# Building a nanobody interface on a crossover junction endodeoxyribonuclease

The target is crossover junction endodeoxyribonuclease from Sulfurihydrogenibium, possibly one domain of it. Enzymes of this family cut the four-way DNA junctions that form during recombination.

Target: MIVLSVDPSASKTGYVVADVLEEKVDLLEYGTINLKGKKNHLEILYRELEEKIKNFQVDTVLLETPFYSINAQTLIKLGEVRGVVILLTQIYKLKLFQYTPAEVKISVTGYGRSSKEEVINMVNRLFDLNLDDSDIADALAILYCHTLKRIEV

The binder is a nanobody, numbered sequentially along the chain rather than by an antibody scheme.

Starting binder: QVQLVETGGGLVQAGGSLRLSCAASGNTSSIKFMGWYRQAPGKQRELVAAITSKGDTYYADSVQGRFTISRDNAKNAVYLQMNSLTPEDTAVYFCNAVVRLSPTTTTIKIYWGQGTQVTVSS

Computed backbone of the complex, before any changes:
């Protein structure tokens, strides 16, 4: 399956495109989409992700659920960005999986409230990378969580 | 290509100790990461401890200071020494291995063992 993992943000969205076949994970592309300060940021996000869906023939999208203790203005903006991603899954008939932040962190570090540094460090060990970008690392953590959930008892 | 076999599970009383072993066979030369995970009934599988091919170790907070991961390169084996066990440590324990298939790509392959039951009675 071709998976698009997205860590949506109103300022900088991290993403990973991967080919997941049984126990094999092939990272095809990863990066960030810079939305900060752009009037048409939702359109930019839509078009960037749509291009990846088409070019890689994505069939599955992964998201993290929001953490509801953030302020209302930030939550509204996050909801708008997440809405773009969810709309794309409906237009293109993609499978959508969502995981809580605790589920993602438990999968990667064994602790549901681990720090961003701990997540980055473990993602780098798991994927044999040397990332310093937390948005890309969070998208990879969501991907790894998905691989564990597919094999659970 | 890689097969993992866990041994050493069993029944132990609280405060006791167990040692788990994970033997890797097959094309083991490209293993970059080996980890121990556990899954209790009704819970998700969680990382417990890990060791890289360079010897870097990691421990989940819940086991720090009680568990020790170690590696025998000659036997392609990884061990988990579990001390001061409590009933919350009761789970099926799984070994995994992550192999990087090429130095020029970001392709990994994740192998899992069958699991071994650890039961800690009060």
């Amino acid at each position: 399956m071709i998976v698009l993992s997205v860590d949506p943000s109103a300022s900088k969205t991290g993403y990973v495109v991967a080919d997941v076949l049984e126990e094999k994970v092939d990272l095809l592309e990863y990066g960030t989409i810079n939305l900060k300060g752009k009037k048409n940021h939702l359109e930019i996000l839509y078009r960037e992700l749509e291009e990846k869906i088409k070019n890689f023939q994505v069939d599955t999208v992964l998201l993290e659920t929001p953490f509801y203790s953030i302020n209302a203005q930030t939550l509204i903006k996050l909801g708008e960005v997440r809405g773009v991603v969810i709309l794309l899954t409906q237009i293109y008939k993609l499978k959508l999986f969502q995981y809580t932040p605790a589920e993602v962190k438990i999968s990667v570090t064994g602790y549901g409230r681990s720090s961003k540094e701990e997540v980055i460090n473990m993602v780098n060990r798991l994927f044999d990378l040397n990332l310093d970008d937390s948005d890309i690392a969070d998208a990879l953590a969501i991907l790894y969580c998905h691989t564990l959930k597919r094999i659970e008892v | 290509q890689v097969q993992l076999v866990e041994t050493g599970g069993g029944l132990v009383q609280a405060g006791g100790s167990l040692r788990l072993s994970c033997a890797a066979s097959g094309n083991t030369s490209s293993i970059k990461f080996m980890g121990w995970y556990r899954q209790a009934p009704g819970k998700q599988r969680e990382l417990v401890a890990a060791i890289t091919s360079k010897g870097d170790t990691y421990y989940a907070d819940s086991v720090q200071g009680r568990f020790t991961i170690s590696r025998d390169n000659a036997k392609n084996a990884v061990y988990l020494q579990m001390n001061s066990l409590t009933p919350e440590d009761t789970a099926v324990y799984f070994c995994n291995a992550v192999v990087r298939l090429s130095p020029t790509t970001t392709t990994i392959k994740i192998y899992w063992g069958q699991g071994t039951q650890v039961t800690v009675s009060s």

Nobody has made or tested any of these binders: the structures are models, and every statement about binding is a prediction.

## The site

The modelled site combines a strand, K24 to L27, with helical surface that includes T109, M122, R125, L126, Y144 and L148. The binder's CDR3 lies along the strand, and T106, I108 and I110 pair backbone to backbone with L27, V25 and E23. F33 in CDR1 packs on M122, R125 and L126. Y58 in CDR2 covers T109 and M122 and hydrogen-bonds to the backbone of T109. R100 in CDR3 forms a salt bridge with D128. Framework residues Y37, Q44, R45 and W112 hold the far side, around E103, Y144, L148 and I151.

Each candidate below is compared with the reference, the best design so far. At first, that is the starting binder.

## K109→E

With K109→E, the predicted association of this binder with the target seems to improve, and this candidate becomes the reference. Position 109 is in CDR3, where the lysine packs on the target's E23 and K24. The glutamate packs on the same pair, although it now sits near the like charge of E23. A likely reason for the gain is that a positive charge no longer sits beside K24. The model also loses some contacts, including the backbone pairing of T106 with L27, so the improvement isn't a matter of more contacts.

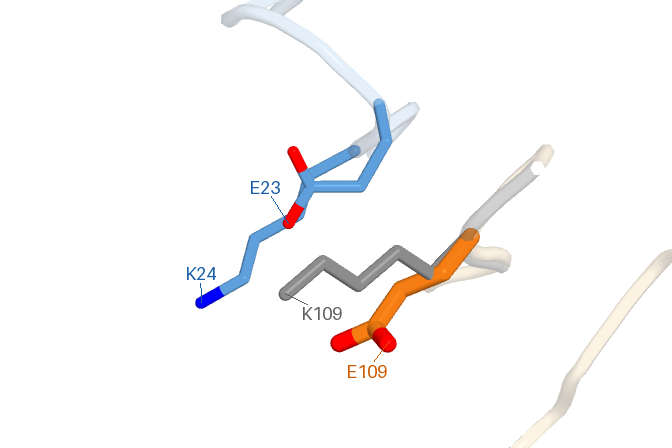
K109→E beside target residues E23 and K24, with the old side chain in gray, the new one in orange and the target's residues in blue. In every panel, a dashed line is a polar contact in that particular model; the text counts only contacts that most of the models share.

## F33→K / I108→V

The predicted outcome of F33→K / I108→V for engagement of the target is a heavy loss, and the reference stays. In the reference, F33 packs on M122, R125 and L126, while I108 packs on V25 and F127 and pairs with V25 through its backbone. For the double mutant, the model can't place either new residue reliably, so there are no new contacts to compare. Lysine does put a positive charge where an aromatic ring sat next to R125, which may be part of the problem. The milder change, isoleucine to valine, can't be judged separately.

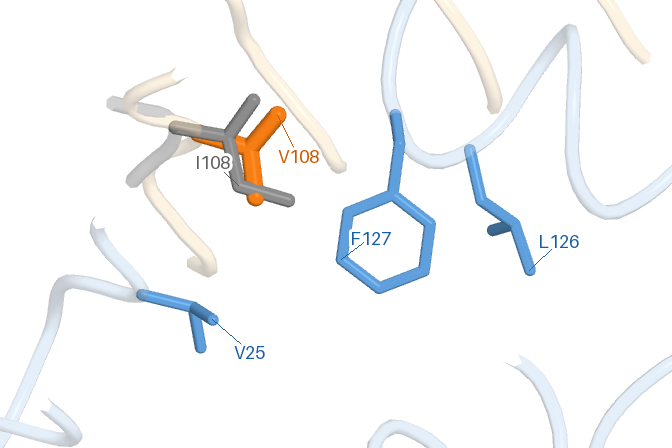
I108→V near target residues V25, L126 and F127.

## T106→I / T107→V

Predicted affinity of the binder for the target following T106→I / T107→V, with the K109→E design as reference, increases, and the pair is carried forward. Both residues are in the CDR3 stretch along the target strand. T106 packs on L27 and hydrogen-bonds to its backbone. I106 packs on L27 and L129, and the backbone pairing with L27 returns. T107 has a hydrogen bond to D26, which V107 gives up while packing on both K24 and D26. Elsewhere, the binder's D56 gains a salt bridge with R125. The added hydrophobic surface probably suits L27 and L129, but the two mutations came together and their shares are unknown.

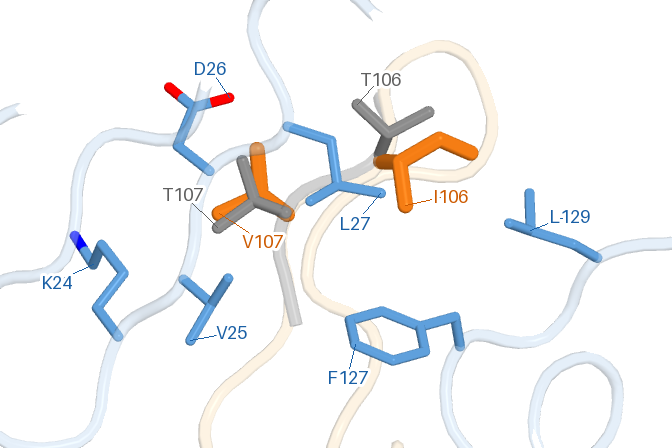
T106→I / T107→V along target residues K24, V25, D26, L27, F127 and L129.

## F33→W / I110→R

With F33→W / I110→R, the association of this binder with the target is predicted to deteriorate badly, so the reference stays. W33 still packs on L126 and gains a hydrogen bond to the backbone of R125, but it loses the packing of F33 on M122 and R125. R110 looks busy: it keeps its backbone pairing with E23, adds a salt bridge to that residue, and reaches T147 as well as Y144. Meanwhile Y37 no longer packs on Y144, and T52 no longer packs on R125. The contacts gained and lost don't account for so large a drop, nor do they show which mutation matters more.

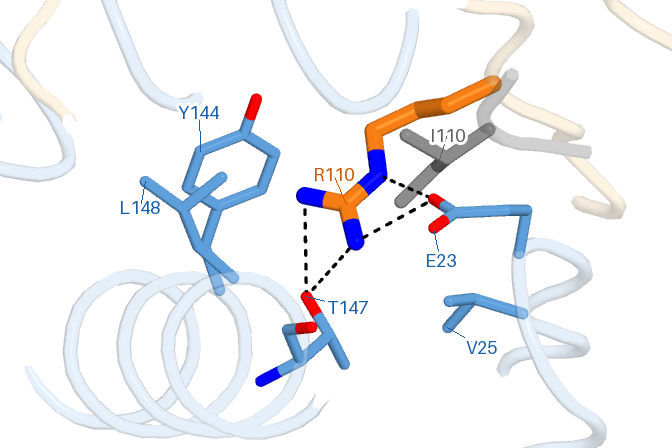
I110→R among target residues E23, V25, Y144, T147 and L148.

## T52→Y / V107→K

The predicted outcome of T52→Y / V107→K for engagement of the target is another heavy loss, and the reference is unchanged. In CDR2, T52 packs on R125, and the larger Y52 reaches M122 too. In CDR3, K107 forms a salt bridge with D26 but no longer packs on K24. F33 loses its packing on M122 and R125. One plausible reason is that K107 brings a positive charge into a stretch that also holds K24, but the crowding around F33 could equally point to Y52.

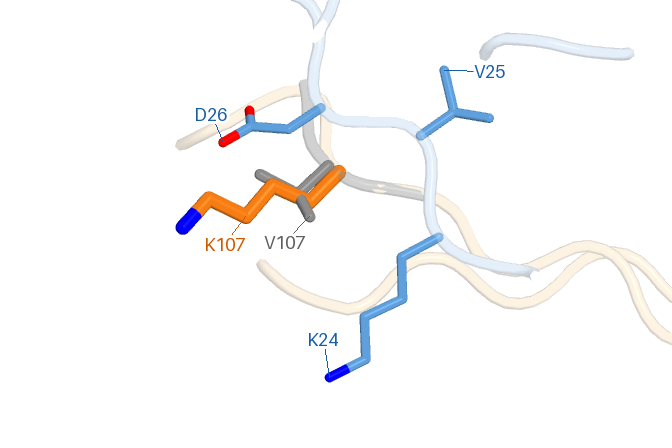
V107→K near target residues K24, V25 and D26.

## F33→L / E109→M

Predicted affinity of the binder for the target following F33→L / E109→M is maintained relative to the reference, which stays in place. L33 packs on R125 and L126 but not on M122. M109 packs on E23 and K24 just as E109 does, without the like charge facing E23. Some polar contacts disappear, among them the hydrogen bond from N96 to Y144. Leucine is still hydrophobic, which may be why the pair holds level, though a small loss at one position could be hiding a small gain at the other.

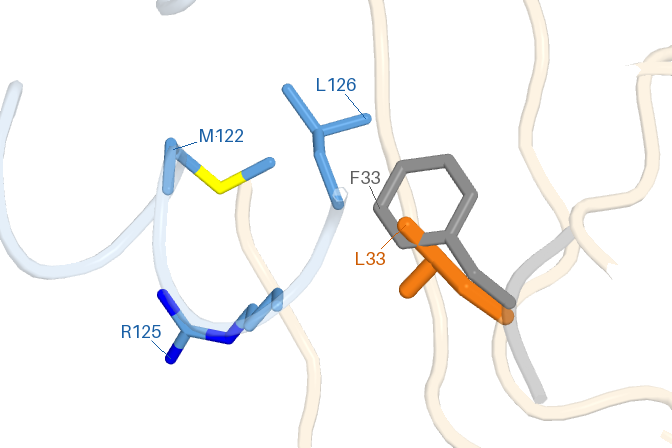
F33→L against target residues M122, R125 and L126.

## I106→W

With I106→W, the association of this binder with the target seems to hold in the prediction, and the reference remains. This single mutation tests size at a CDR3 position facing L27 and L129. W106 packs on the same two residues and keeps the backbone pairing with L27. Around it, L47 loses its packing on V108 and M122, while R100 gains packing on D128. The larger aromatic side chain finds no new partner here, which fits the lack of change.

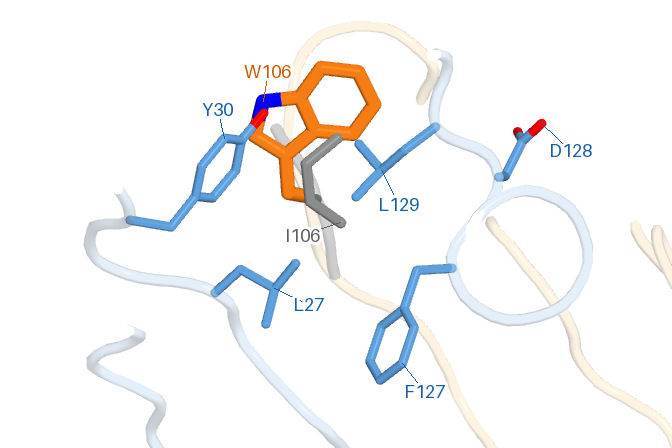
I106→W near target residues L27, Y30, F127, D128 and L129.

## D56→S / Y58→R

The predicted outcome of D56→S / Y58→R for engagement of the target is a heavy loss, so the reference stays. Both residues are in CDR2. S56 replaces the salt bridge of D56 to R125 with a hydrogen bond. R58 keeps the hydrogen bond to the backbone of T109 and adds a salt bridge with E118, but it packs only on M122, where Y58 also packs on T109. Losing aromatic surface over T109 probably contributes. The change at D56 may as well, and the pair can't be separated.

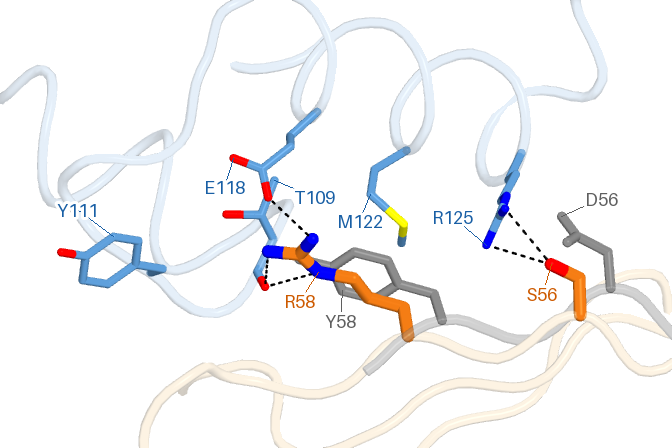
D56→S / Y58→R near target residues T109, Y111, E118, M122 and R125.

## Y58→T / Y111→F

Predicted affinity of the binder for the target following Y58→T / Y111→F decreases, and the reference is kept. T58 packs on M122 and hydrogen-bonds to R125, but both contacts with T109 are gone. At the end of CDR3, the binder's Y111 packs on E23, whereas F111 has no lasting contact with the target. The salt bridge between D56 and R125 also disappears. Threonine is much smaller than tyrosine and covers less of the helix, a likely part of the loss.

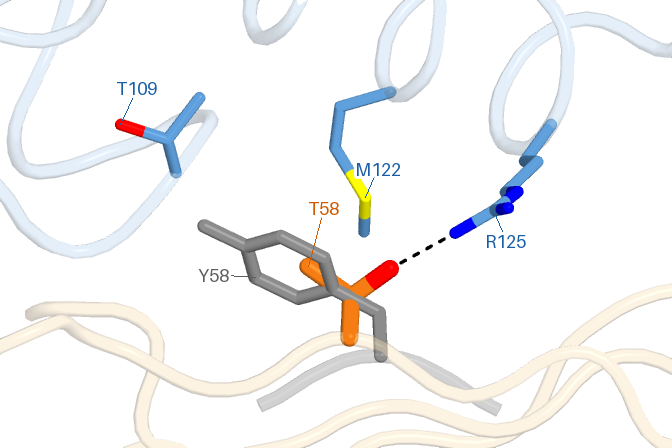
Y58→T near target residues T109, M122 and R125.

## L101→D / E109→Y

With L101→D / E109→Y, the predicted association of this binder with the target seems to hold, and the reference doesn't change. L101 only grazes K24, and D101 has no stable contact at all, so little is given up there. Y109 packs on E23 and K24, as E109 does. L47 loses packing on V108 and M122, with no visible cost in the prediction. Position 109 seems able to take a neutral side chain, provided L101→D isn't masking an effect.

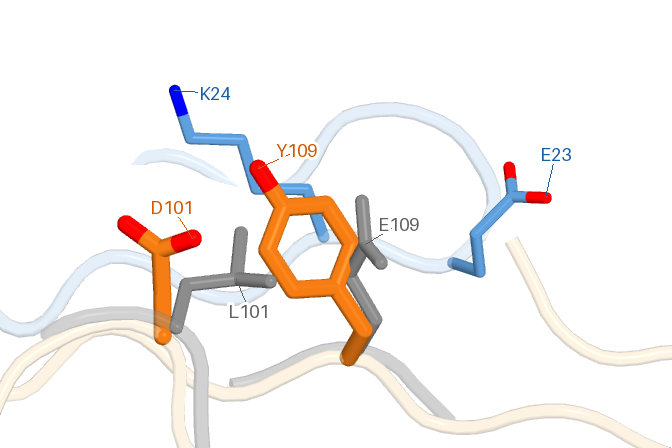
L101→D / E109→Y near target residues E23 and K24.

## V98→I / I106→V

The predicted outcome of V98→I / I106→V for engagement of the target is an improvement, and this candidate becomes the reference. V98, in CDR3, just brushes L126, while the slightly larger I98 packs on it. V106 keeps everything I106 had: packing on L27 and L129, and the backbone pairing with L27. L47 loses its contact with V108. The extra hydrophobic contact at L126 is a reasonable explanation, but I106→V may contribute too.

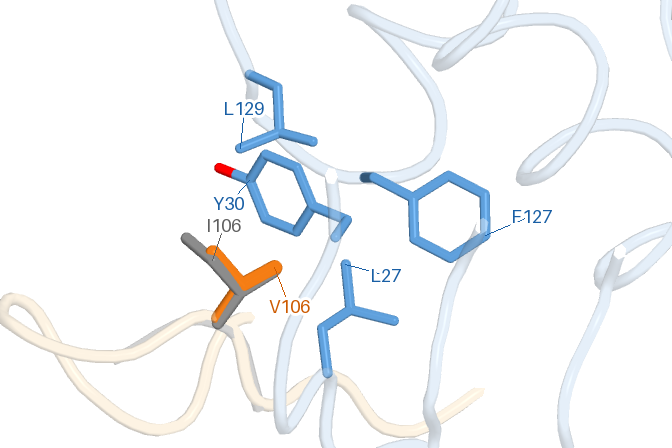
I106→V near target residues L27, Y30, F127 and L129.

## Y58→F / Y111→R

Predicted affinity of the binder for the target following Y58→F / Y111→R decreases, and the reference stays. F58 keeps the aromatic ring and packs on M122 and R125, but it loses both the hydrogen bond to the backbone of T109 and the packing on T109. R111 forms a salt bridge with E23 in place of the tyrosine's packing. Phenylalanine lacks tyrosine's hydroxyl, so the missing hydrogen bond may explain some of the loss, though R111 could share the blame.

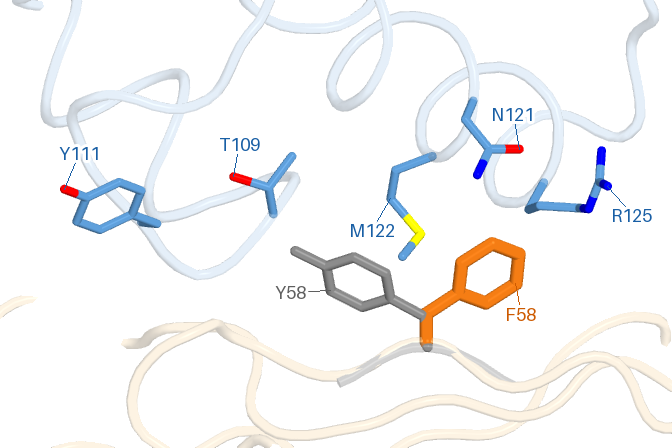
Y58→F near target residues T109, Y111, N121, M122 and R125.

## Y58→V

With Y58→V, the predicted association of this binder with the target seems to deteriorate, leaving the reference as it was. Here position 58 changes alone, so the loss belongs to it. V58 packs on M122 and R125 but has neither the packing on T109 nor the hydrogen bond to its backbone. The salt bridge from D56 to R125 goes too. Valine is smaller and has no polar group to replace the tyrosine's hydroxyl, which fits the result.

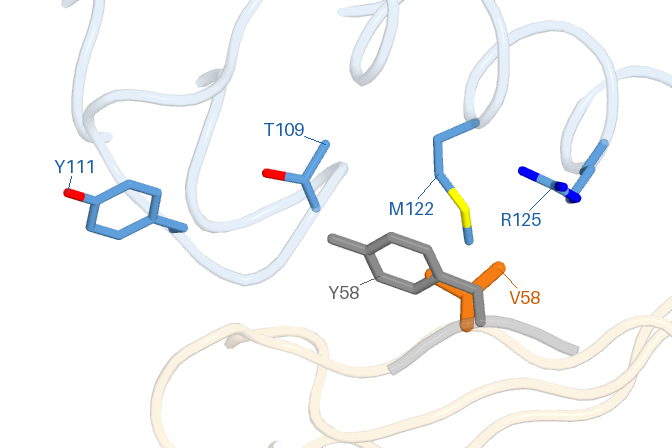
Y58→V near target residues T109, Y111, M122 and R125.

## K32→H

The predicted outcome of K32→H for engagement of the target is no change, and the reference is retained. K32, in CDR1, lies at the margin of the interface and makes only slight contact with D128. H32 packs on D128 and hydrogen-bonds to the backbone of R125 and L126. These look like useful additions, yet the prediction gives no benefit, and the contacts don't say why.

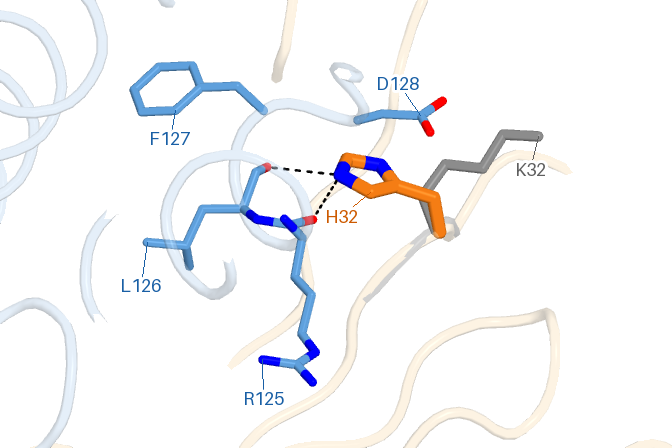
K32→H near target residues R125, L126, F127 and D128.

## R100→Q

Predicted affinity of the binder for the target following R100→Q decreases, so the reference stands. R100, in CDR3, forms a salt bridge with D128 and hydrogen-bonds to its backbone. Q100 only packs on D128. Glutamine is neutral and can't replace the charge pairing, the likeliest reason for the loss. V106 gains packing on F127, while L47 loses its contact with M122.

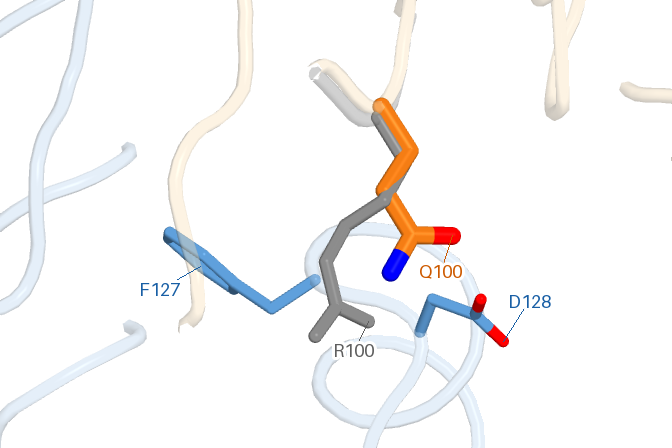
R100→Q near target residues F127 and D128.

## The final design

The best design is therefore the V98→I / I106→V candidate. Relative to the starting binder it carries V98→I, T106→V, T107→V and K109→E, and it is predicted to bind far better.

Final binder: QVQLVETGGGLVQAGGSLRLSCAASGNTSSIKFMGWYRQAPGKQRELVAAITSKGDTYYADSVQGRFTISRDNAKNAVYLQMNSLTPEDTAVYFCNAIVRLSPTTVVIEIYWGQGTQVTVSS

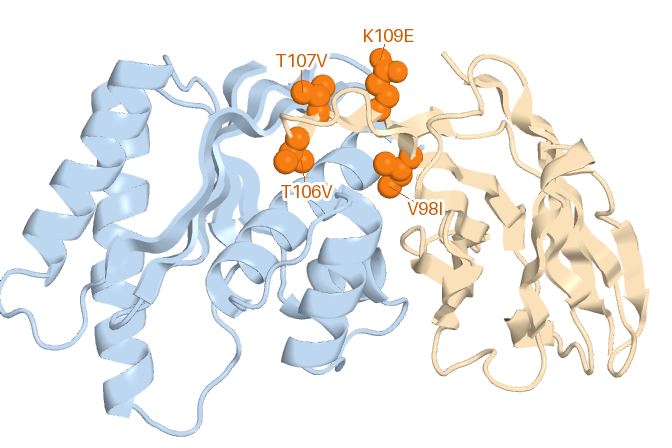
The whole final complex, with the target in pale blue, the binder in pale orange and the side chains that differ from the start as orange spheres.

## What this target wants from a binder

Along the strand, the predictions favor a CDR3 that pairs by backbone with E23, V25 and L27 and carries hydrophobic side chains at 106 and 107. At 106, isoleucine and valine both appear in improved designs, and tryptophan merely matches isoleucine, so bulk isn't needed. Valine at 107 came in with a gain. Lysine there came with a heavy loss, though alongside T52→Y.

Next to E23 and K24, position 109 favors glutamate over lysine. Methionine and tyrosine held level in paired changes, so the clearest advice is to avoid a positive charge.

On the helices, keep tyrosine at 58. Arginine, threonine, phenylalanine and valine all came with losses, valine on its own, and all four lost the packing on T109. Position 33 favors a hydrophobic side chain that fits against M122, R125 and L126. Phenylalanine is the safe choice and leucine looks tolerable, while lysine and tryptophan appeared only in heavy losses shared with other mutations. Isoleucine at 98, reaching L126, is promising but untested alone.

At D128, keep the positive charge of R100, since the neutral glutamine did worse by itself. D56, facing R125, is also worth keeping, though its own contribution was never isolated. Finally, don't simply count contacts: R110 and H32 both gained them without any predicted benefit.